Q: The target is a prophage regulatory protein from unclassified Nitrosomonas, and the binder is a nanobody, a single antibody domain. Residues are numbered sequentially along each chain as shown.
Target: MSLSTAVTPQHHQHTQPSERLLTIAEVAASVGFKSSSIYLKIQQGTFPKPLKIGTASRWRESEVQAWIKKQIQGGA
Starting nanobody, the first parent sequence: QVQLVESGGGLVQAGDSLRLSCAASGRTVIFYTMGWFRQAPGKERERVASINLIEGSTDYADSVKGRFTISRDNAKRTLYLQMNTLKPEDTAVYYCAAKTYMGKEYWGQGTQVTVSS

Backbone model:
Amino acid sequence: MSLSTAVTPQHHQHTQPSERLLTIAEVAASVGFKSSSIYLKIQQGTFPKPLKIGTASRWRESEVQAWIKKQIQGGA
Amino acid sequence: QVQLVESGGGLVQAGDSLRLSCAASGRTVIFYTMGWFRQAPGKERERVASINLIEGSTDYADSVKGRFTISRDNAKRTLYLQMNTLKPEDTAVYYCAAKTYMGKEYWGQGTQVTVSS
């Protein structure tokens, strides 16, 4: 990836094109748990809460990735 | 569905360099590790290089250390293998593979690399 030397700040949350929103199926595939287990972890405060877009739940890829990193680095 | 697609293979002469690419497409799945494997005719598939996408650590087979470099472009979700100082012994089909946190594996269909003397 090449970045130009003159970068204009863009801080619109909905305009961050490198951030993907994951469905529950994509989260499940990424972390290797069933959807029911993911929702239990959310209830217990041990997994990122989804964004609610109407009736749909979506997770930021970066938050799921950070969760994975904590599991590995924490060793527990 | 997640698909891994390799590109950049071809026919080169000994001593040449080649860069392989592996692009992930389809459903977004977060990979924990990715790697390159190769299989020459009549031989078992062997690991060439791997990278931990969370921590950034890399590992290489002894036969390619110092000549090959694995890397990843996070923004493009693309894995690379830079292959320098190629030898006829590097001739093989090269496969991209990825694993999720709990170990589900995804494999590409492979790209042929042929190194002539």
Nothing described here has been made or tested in a laboratory; structures and binding effects alike are computed predictions. The first design carries Y101P, in the nanobody's CDR3 loop. What happens?

A: Predicted affinity decreases, so the parent sequence stays. There, the nanobody's Tyr101 covers target residues Val31, Ile68, Gln71 and Ile72. With Pro101 the model gives no reliable placement on the target. Proline is smaller and has no aromatic ring, which probably leaves this mostly nonpolar patch poorly covered.

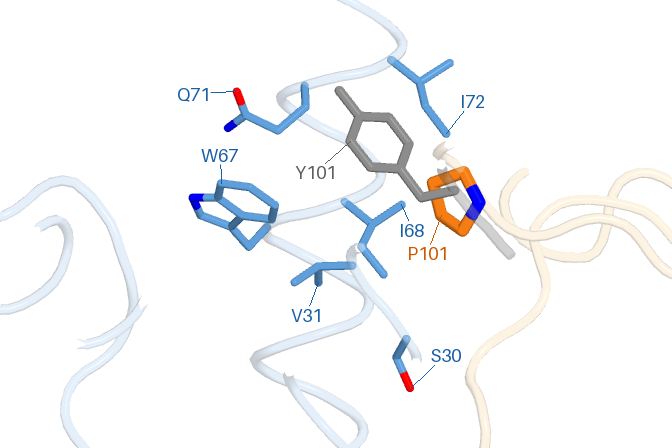
Y101P, with the old side chain gray, the new one orange and target residues including Val31, Ile68 and Ile72 blue. In every panel, a dashed line is a polar contact in that particular model; the text goes by what most predictions agree on, which may be fewer bonds.

Q: The next design joins T28E in CDR1 to I54G in CDR2. How does the pair fare?

A: The pair is predicted to be damaging, and neither mutation is kept. In the parent sequence, Thr28 touches the target's Leu22 and its backbone hydrogen-bonds to Glu26, while Ile54 sits against Ile68, Lys69 and Ile72. The altered design has no dependable modelled interface. Glycine has no side chain to cover those isoleucines, a likely handicap, but the two effects cannot be separated.

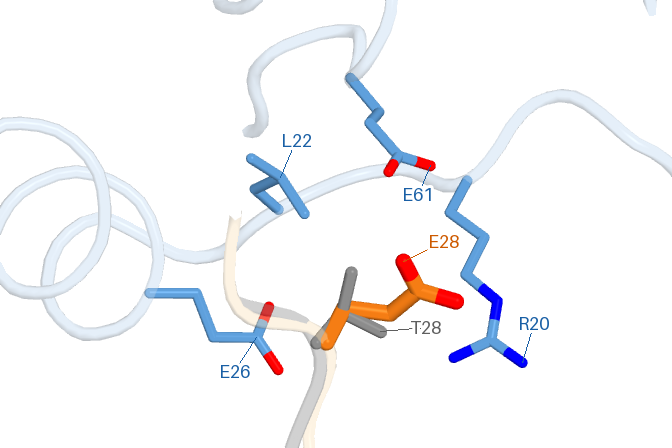
T28E laid onto the parent's pose, with target residues Arg20, Leu22, Glu26 and Glu61.

Q: Now T100V, in CDR3, where the nanobody's Thr100 touches the target's Ser30.

A: Predicted affinity increases, and Val100 joins the parent sequence. It still contacts Ser30. Nearby, the nanobody's Met102 gains a backbone-to-backbone hydrogen bond with the target's Val31 but leaves Gly32, and Thr28 loses its backbone bond to Glu26. Perhaps valine, being less polar than threonine, is easier to bury here.

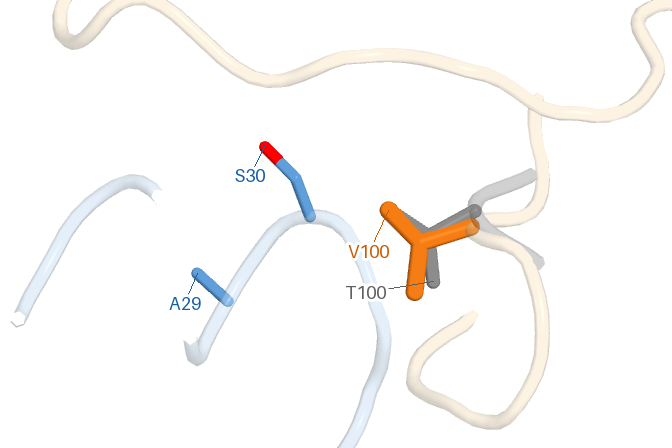
T100V beside target residues Ala29 and Ser30.

Q: What about T28N in CDR1 together with E55L in CDR2?

A: This combination is computed to be strongly unfavorable and is dropped. The contacts being replaced are slight: Thr28 grazes the target's Leu22, Glu26 and Ser30, and Glu55 grazes Ile72 and Gln73. Such light contacts do not explain so large a loss. The new design has no trustworthy pose, and the blame cannot be divided between the two mutations.

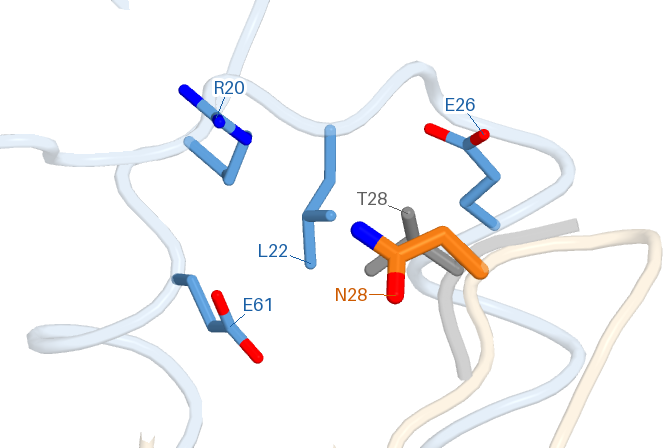
T28N laid onto the parent's pose, with target residues Arg20, Leu22, Glu26 and Glu61.

Q: The following design returns to CDR2 with I54F alone. Does a phenylalanine suit this spot?

A: Yes, it is predicted to be advantageous, and Phe54 is carried forward. Ile54 lies against the target's Ile68, Lys69 and Ile72; Phe54 keeps the first two and exchanges Ile72 for Gln65. Thr28 regains its backbone hydrogen bond to Glu26, and the nanobody's Arg77 again rests on Arg20. The larger, aromatic side chain probably offers more nonpolar surface to this helix.

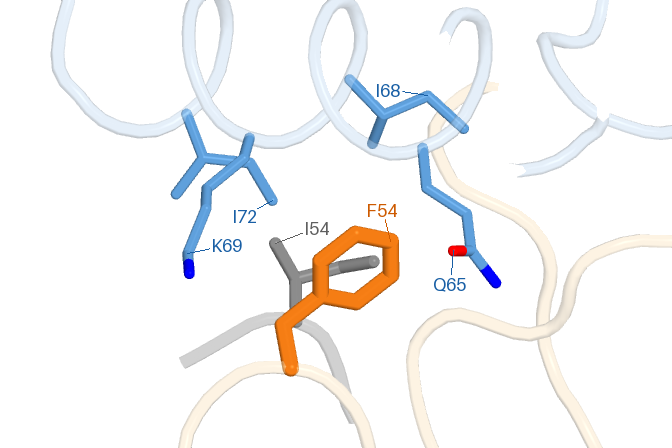
I54F against target residues Gln65, Ile68, Lys69 and Ile72.

Q: Position 100 comes up again, this time as V100N.

A: Predicted affinity decreases sharply, and Val100 stays. Valine's contact is with the target's Ser30, and with asparagine the model finds no settled interface. Asparagine is close to valine in size but far more polar, so burying it here may carry a cost that valine avoids.

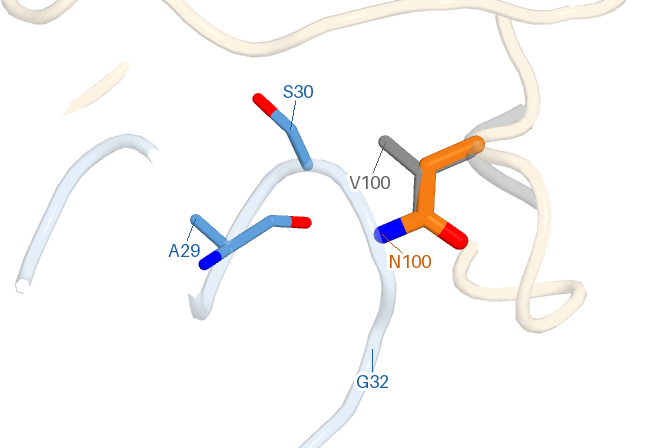
V100N laid onto the parent's pose, near target residues Ala29, Ser30 and Gly32.

Q: Two loops change at once in the next design: R27Y in CDR1 and M102R in CDR3.

A: Together they are computed to be favorable, and both enter the parent sequence. Arg27 touches only the target's Glu26, whereas Tyr27 also reaches Ala25. Met102 lies on Phe33, and Arg102 covers both Gly32 and Phe33. The broader contact at each site may help, though this design does not show which mutation matters more.

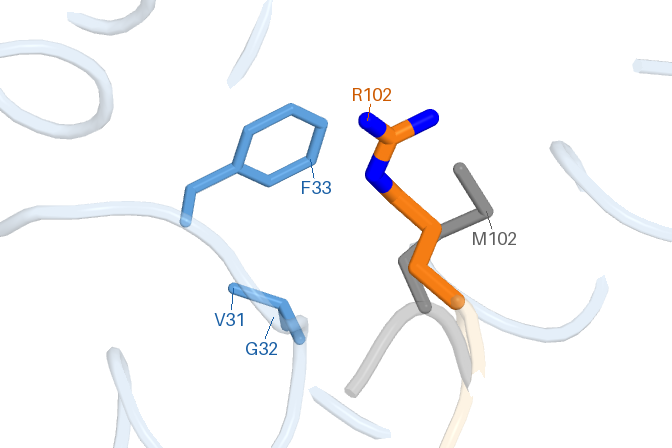
M102R beside target residues Val31, Gly32 and Phe33.

Q: I30L is a conservative swap in CDR1. The nanobody's Ile30 contacts the target's Ser30, Glu61, Val64, Gln65 and Ile68, and its backbone hydrogen-bonds to Ser30. What does leucine do?

A: It is predicted to be severely damaging, so Ile30 remains. Yet Leu30 is modelled with exactly the same contacts, including the backbone hydrogen bond. The contact pattern therefore does not explain the loss. The two side chains are equally nonpolar and differ in shape, so a tight fit is possible but unproven.

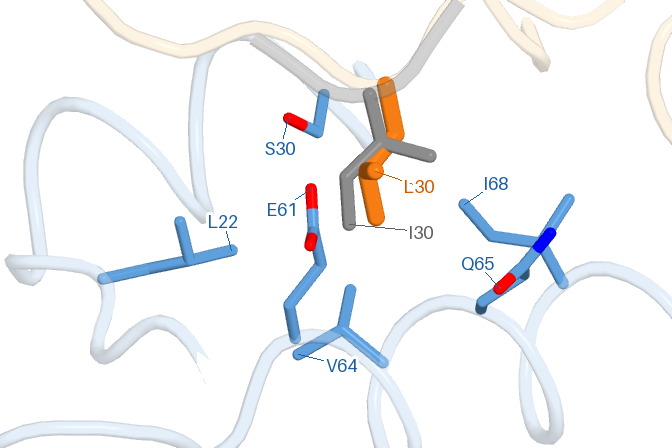
I30L among target residues Leu22, Ser30, Glu61, Val64, Gln65 and Ile68.

Q: The same position changes again in T28S plus I30N.

A: Predicted affinity falls steeply, and the parent sequence is unchanged. Thr28 now hydrogen-bonds to the target's Arg20, touches Arg20 and Leu22, and keeps its backbone bond to Glu26. Ile30 has the contacts just described. Neither replacement is placed reliably. Polar Asn30 seems a poor match for Val64 and Ile68, although Ser28 was altered alongside it.

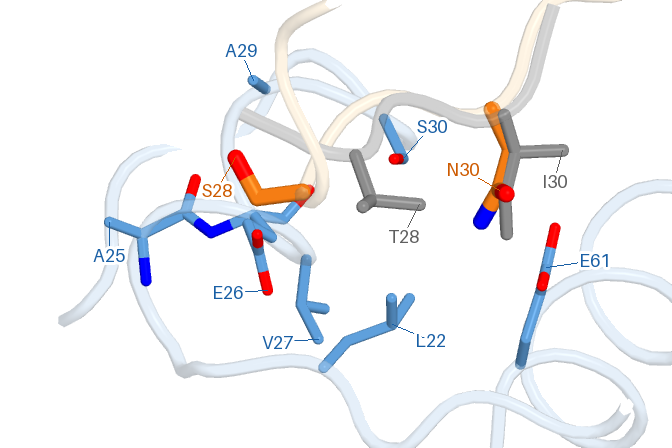
T28S and I30N laid onto the parent's pose, with target residues including Leu22, Glu26, Ser30 and Glu61.

Q: Next, R102L tests a nonpolar side chain in CDR3, where Arg102 rests on the target's Gly32 and Phe33.

A: Leucine is predicted to be tolerated: affinity is about the same, and the parent sequence keeps Arg102. Leu102 still covers Phe33 but leaves Gly32, and the neighboring Tyr101 loses its contact with Val31. Leucine can meet Phe33 through its own nonpolar surface, which may be why the positive charge is not essential.

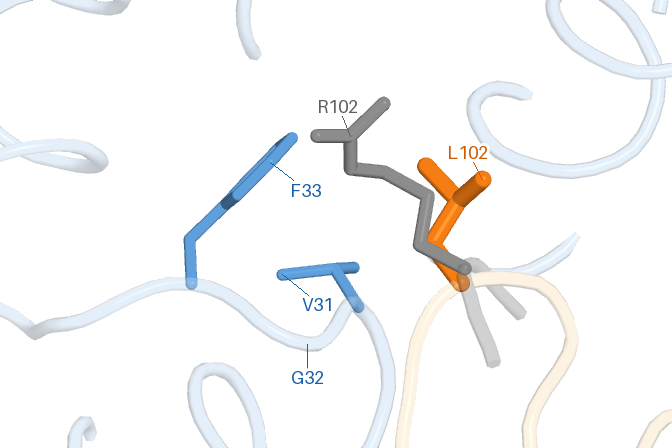
R102L beside target residues Val31, Gly32 and Phe33.

Q: What if Y27R restores the starting arginine while Y32H changes another CDR1 residue?

A: This pair is predicted to be damaging and is not kept. Arg27 holds on to the target's Glu26 but gives up Ala25. His32 still touches Ile72, as Tyr32 does, yet the whole modelled pose shifts. Histidine is more polar than tyrosine and may suit Ile72 less well, but this design alone cannot say which mutation does the harm.

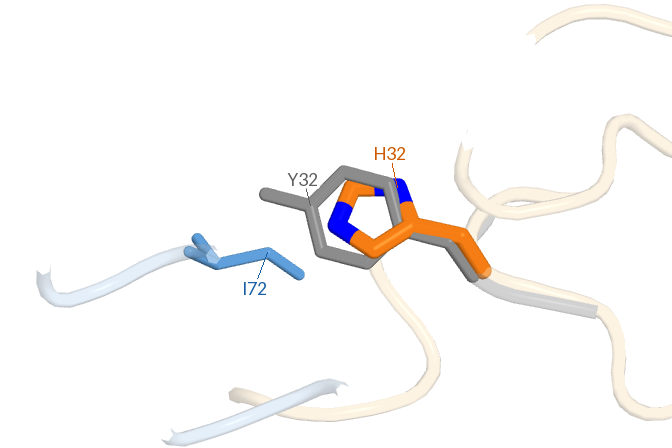
Y32H beside the target's Ile72.

Q: F54Y in CDR2 and V100W in CDR3 bring in two aromatic residues. Is that an improvement?

A: No, predicted affinity decreases greatly, and Phe54 and Val100 stay. Phe54 covers the target's Gln65, Ile68 and Lys69, while Val100 only grazes Ala29 and Ser30. The modelled replacement has no reliable interface. Tryptophan is much bulkier than valine and could crowd its site, but Tyr54 cannot be cleared of blame.

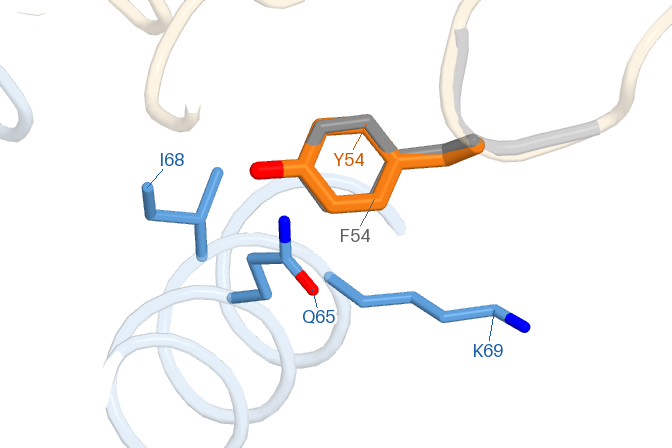
F54Y laid onto the parent's pose, with target residues Gln65, Ile68 and Lys69.

Q: T28E returns, now paired with Y32H.

A: The pair is computed to be highly unfavorable, and the parent sequence stands. Thr28's contacts with the target's Arg20, Leu22 and Glu26, and Tyr32's with Ile72, have no dependable counterparts in the new model. Glu28 would bring a negative charge near Glu26, a plausible problem, although positive Arg20 is also close. The effects remain entangled.

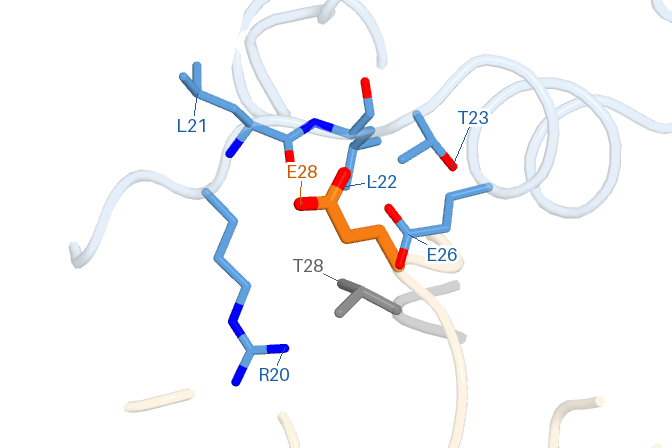
T28E laid onto the parent's pose, with target residues Arg20 to Thr23 and Glu26.

Q: Y27R also returns, with Y32A in place of the earlier histidine.

A: This time the change is predicted to be tolerated, with affinity about the same, and the parent sequence is retained. Arg27 again touches the target's Glu26 without Ala25, and Ala32 merely grazes Ile72. The earlier, damaging pair differs only at position 32, so histidine looks worse there than alanine, perhaps because it is more polar.

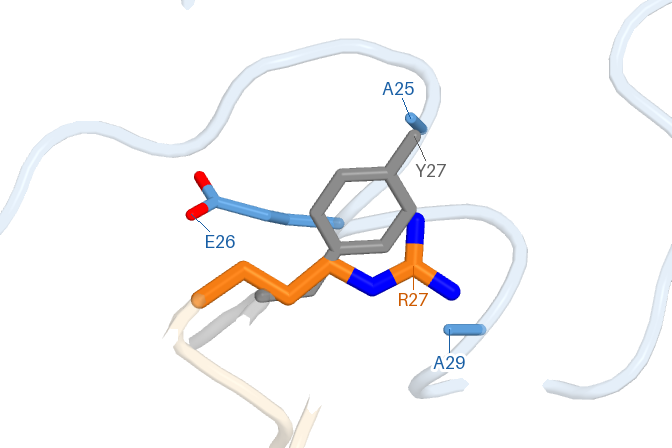
Y27R beside target residues Ala25, Glu26 and Ala29.

Q: Y101F removes only a hydroxyl group from CDR3. Does Tyr101 need it?

A: Apparently not: predicted affinity is essentially unchanged, and Tyr101 stays by default. Tyrosine contacts the target's Val31, Trp67, Ile68, Gln71 and Ile72; phenylalanine keeps the last three. The nonpolar ring probably does most of the work.

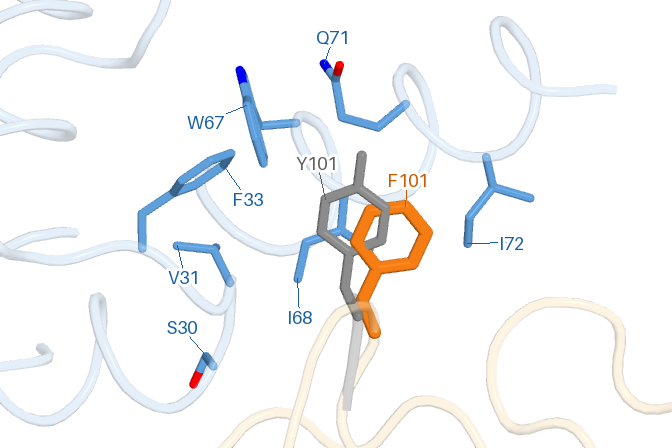
Y101F among target residues including Val31, Trp67, Ile68, Gln71 and Ile72.

Q: Both neighbors in CDR3 change in V100Y with Y101D.

A: Predicted affinity drops heavily, and neither mutation is adopted. Val100's light touch on the target's Ala29 and Ser30 and Tyr101's wide contact are replaced by a design without a credible pose. A charged aspartate is likely to be ill-suited to a surface containing Val31, Trp67 and Ile68, though Tyr100 may contribute to the loss.

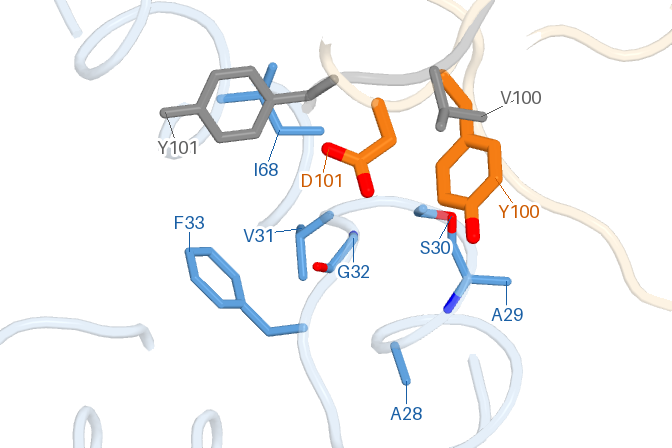
V100Y and Y101D laid onto the parent's pose, with target residues including Ala29, Ser30, Val31 and Ile68.

Q: Now Y32I in CDR1 and Y101L in CDR3 replace two tyrosines with aliphatic residues.

A: The pair is predicted to be advantageous, and both mutations are carried forward. Ile32 touches the target's Ile68 as well as Ile72. Leu101 keeps Val31, Trp67 and Gln71 while giving up Ile68 and Ile72, and the nanobody's Val29 gains contact with Ser30. Aliphatic side chains suit these nonpolar neighbors, a reasonable inference, but the gain belongs to the pair.

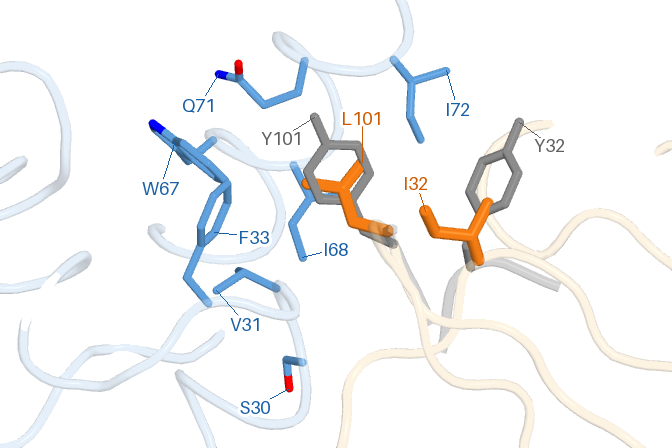
Y32I and Y101L among target residues including Val31, Trp67, Ile68, Gln71 and Ile72.

Q: T28S and I32H alter CDR1 in the next design.

A: Predicted affinity decreases, so Thr28 and Ile32 remain. Ser28 keeps its hydrogen bond to the target's Arg20 and its backbone bond to Glu26 but no longer rests on Arg20 or Leu22. His32 retains Ile72 and loses Ile68, while Leu101 loses Val31 and Trp67. Less nonpolar contact probably hurts, without showing which mutation is responsible.

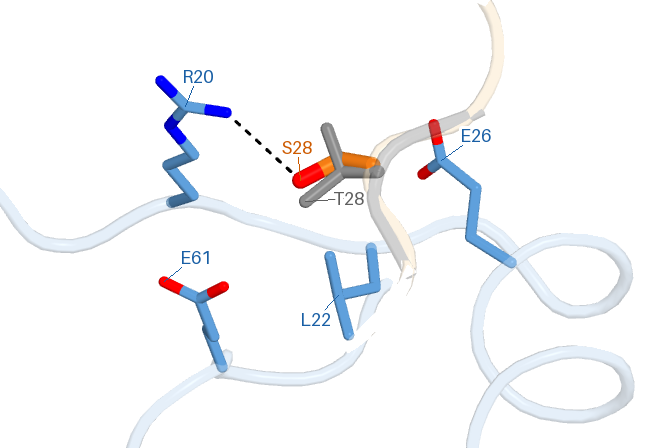
T28S beside target residues Arg20, Leu22, Glu26 and Glu61.

Q: Finally, Y27R and F54I put back two starting residues together.

A: This is predicted to be strongly damaging, and the parent sequence keeps Tyr27 and Phe54. Tyr27 lies on the target's Ala25 and Glu26; Phe54 now covers Gln65, Ile68, Lys69 and Ile72. The reverted design has no reliable modelled interface. Isoleucine's smaller surface may matter, since I54F was favorable by itself, but the size of the loss is not explained.

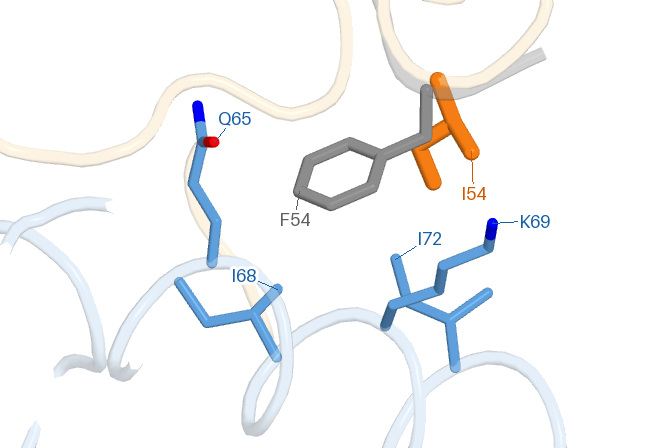
F54I laid onto the parent's pose, with target residues Gln65, Ile68, Lys69 and Ile72.

Q: Which sequence is the best overall?

A: It is the design with Y32I and Y101L, which also carries R27Y, I54F, T100V and M102R. Its predicted affinity is far higher than that of the starting nanobody.
Final nanobody: QVQLVESGGGLVQAGDSLRLSCAASGYTVIFITMGWFRQAPGKERERVASINLFEGSTDYADSVKGRFTISRDNAKRTLYLQMNTLKPEDTAVYYCAAKVLRGKEYWGQGTQVTVSS

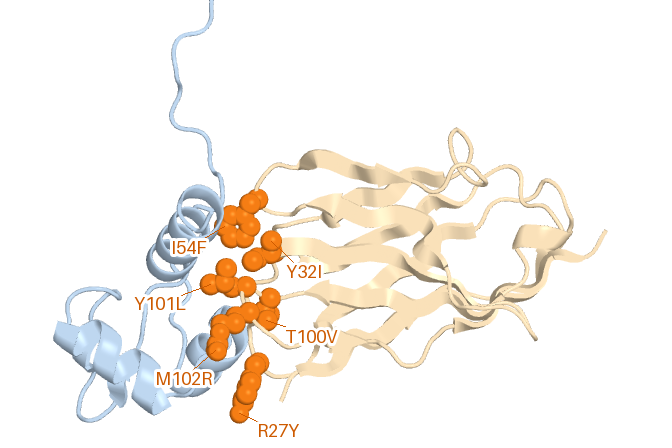
The whole final complex, with the target pale blue, the nanobody pale orange and the side chains that differ from the start shown as orange spheres.

Q: What does this target want from a binder?

A: The predictions favor a mostly nonpolar surface against the target's Val64, Ile68 and Ile72, with selected polar contacts around it. Ile30 is central: leucine alone is badly damaging, and asparagine fails in a pair. Position 54 favors a large aromatic side chain, with phenylalanine better than isoleucine; glycine and tyrosine appear only in losing pairs.

At position 32, isoleucine belongs to a winning pair, alanine to a tolerated one, and histidine only to losing ones. Position 101 favors nonpolar contact: tyrosine and phenylalanine are about equal, leucine is part of a gain, proline is damaging, and aspartate is suspect. Position 100 favors small, nonpolar valine over threonine and especially asparagine, while tyrosine and tryptophan fail only in company.

Thr28 is best left alone, since its serine, asparagine and glutamate versions all lose, though always with a partner. Positions 27 and 102 look more forgiving: arginine at 27 is tolerated alongside Ala32, and leucine matches arginine at 102. In the final model, Arg102 also hydrogen-bonds to the backbone of the target's Gly32, and the nanobody's unchanged Arg77 forms a salt bridge with Glu61, despite the like charge of nearby Arg20. The main things to avoid are polar or charged residues facing the nonpolar patch, and the assumption that a similar side chain, such as leucine for isoleucine, will be harmless.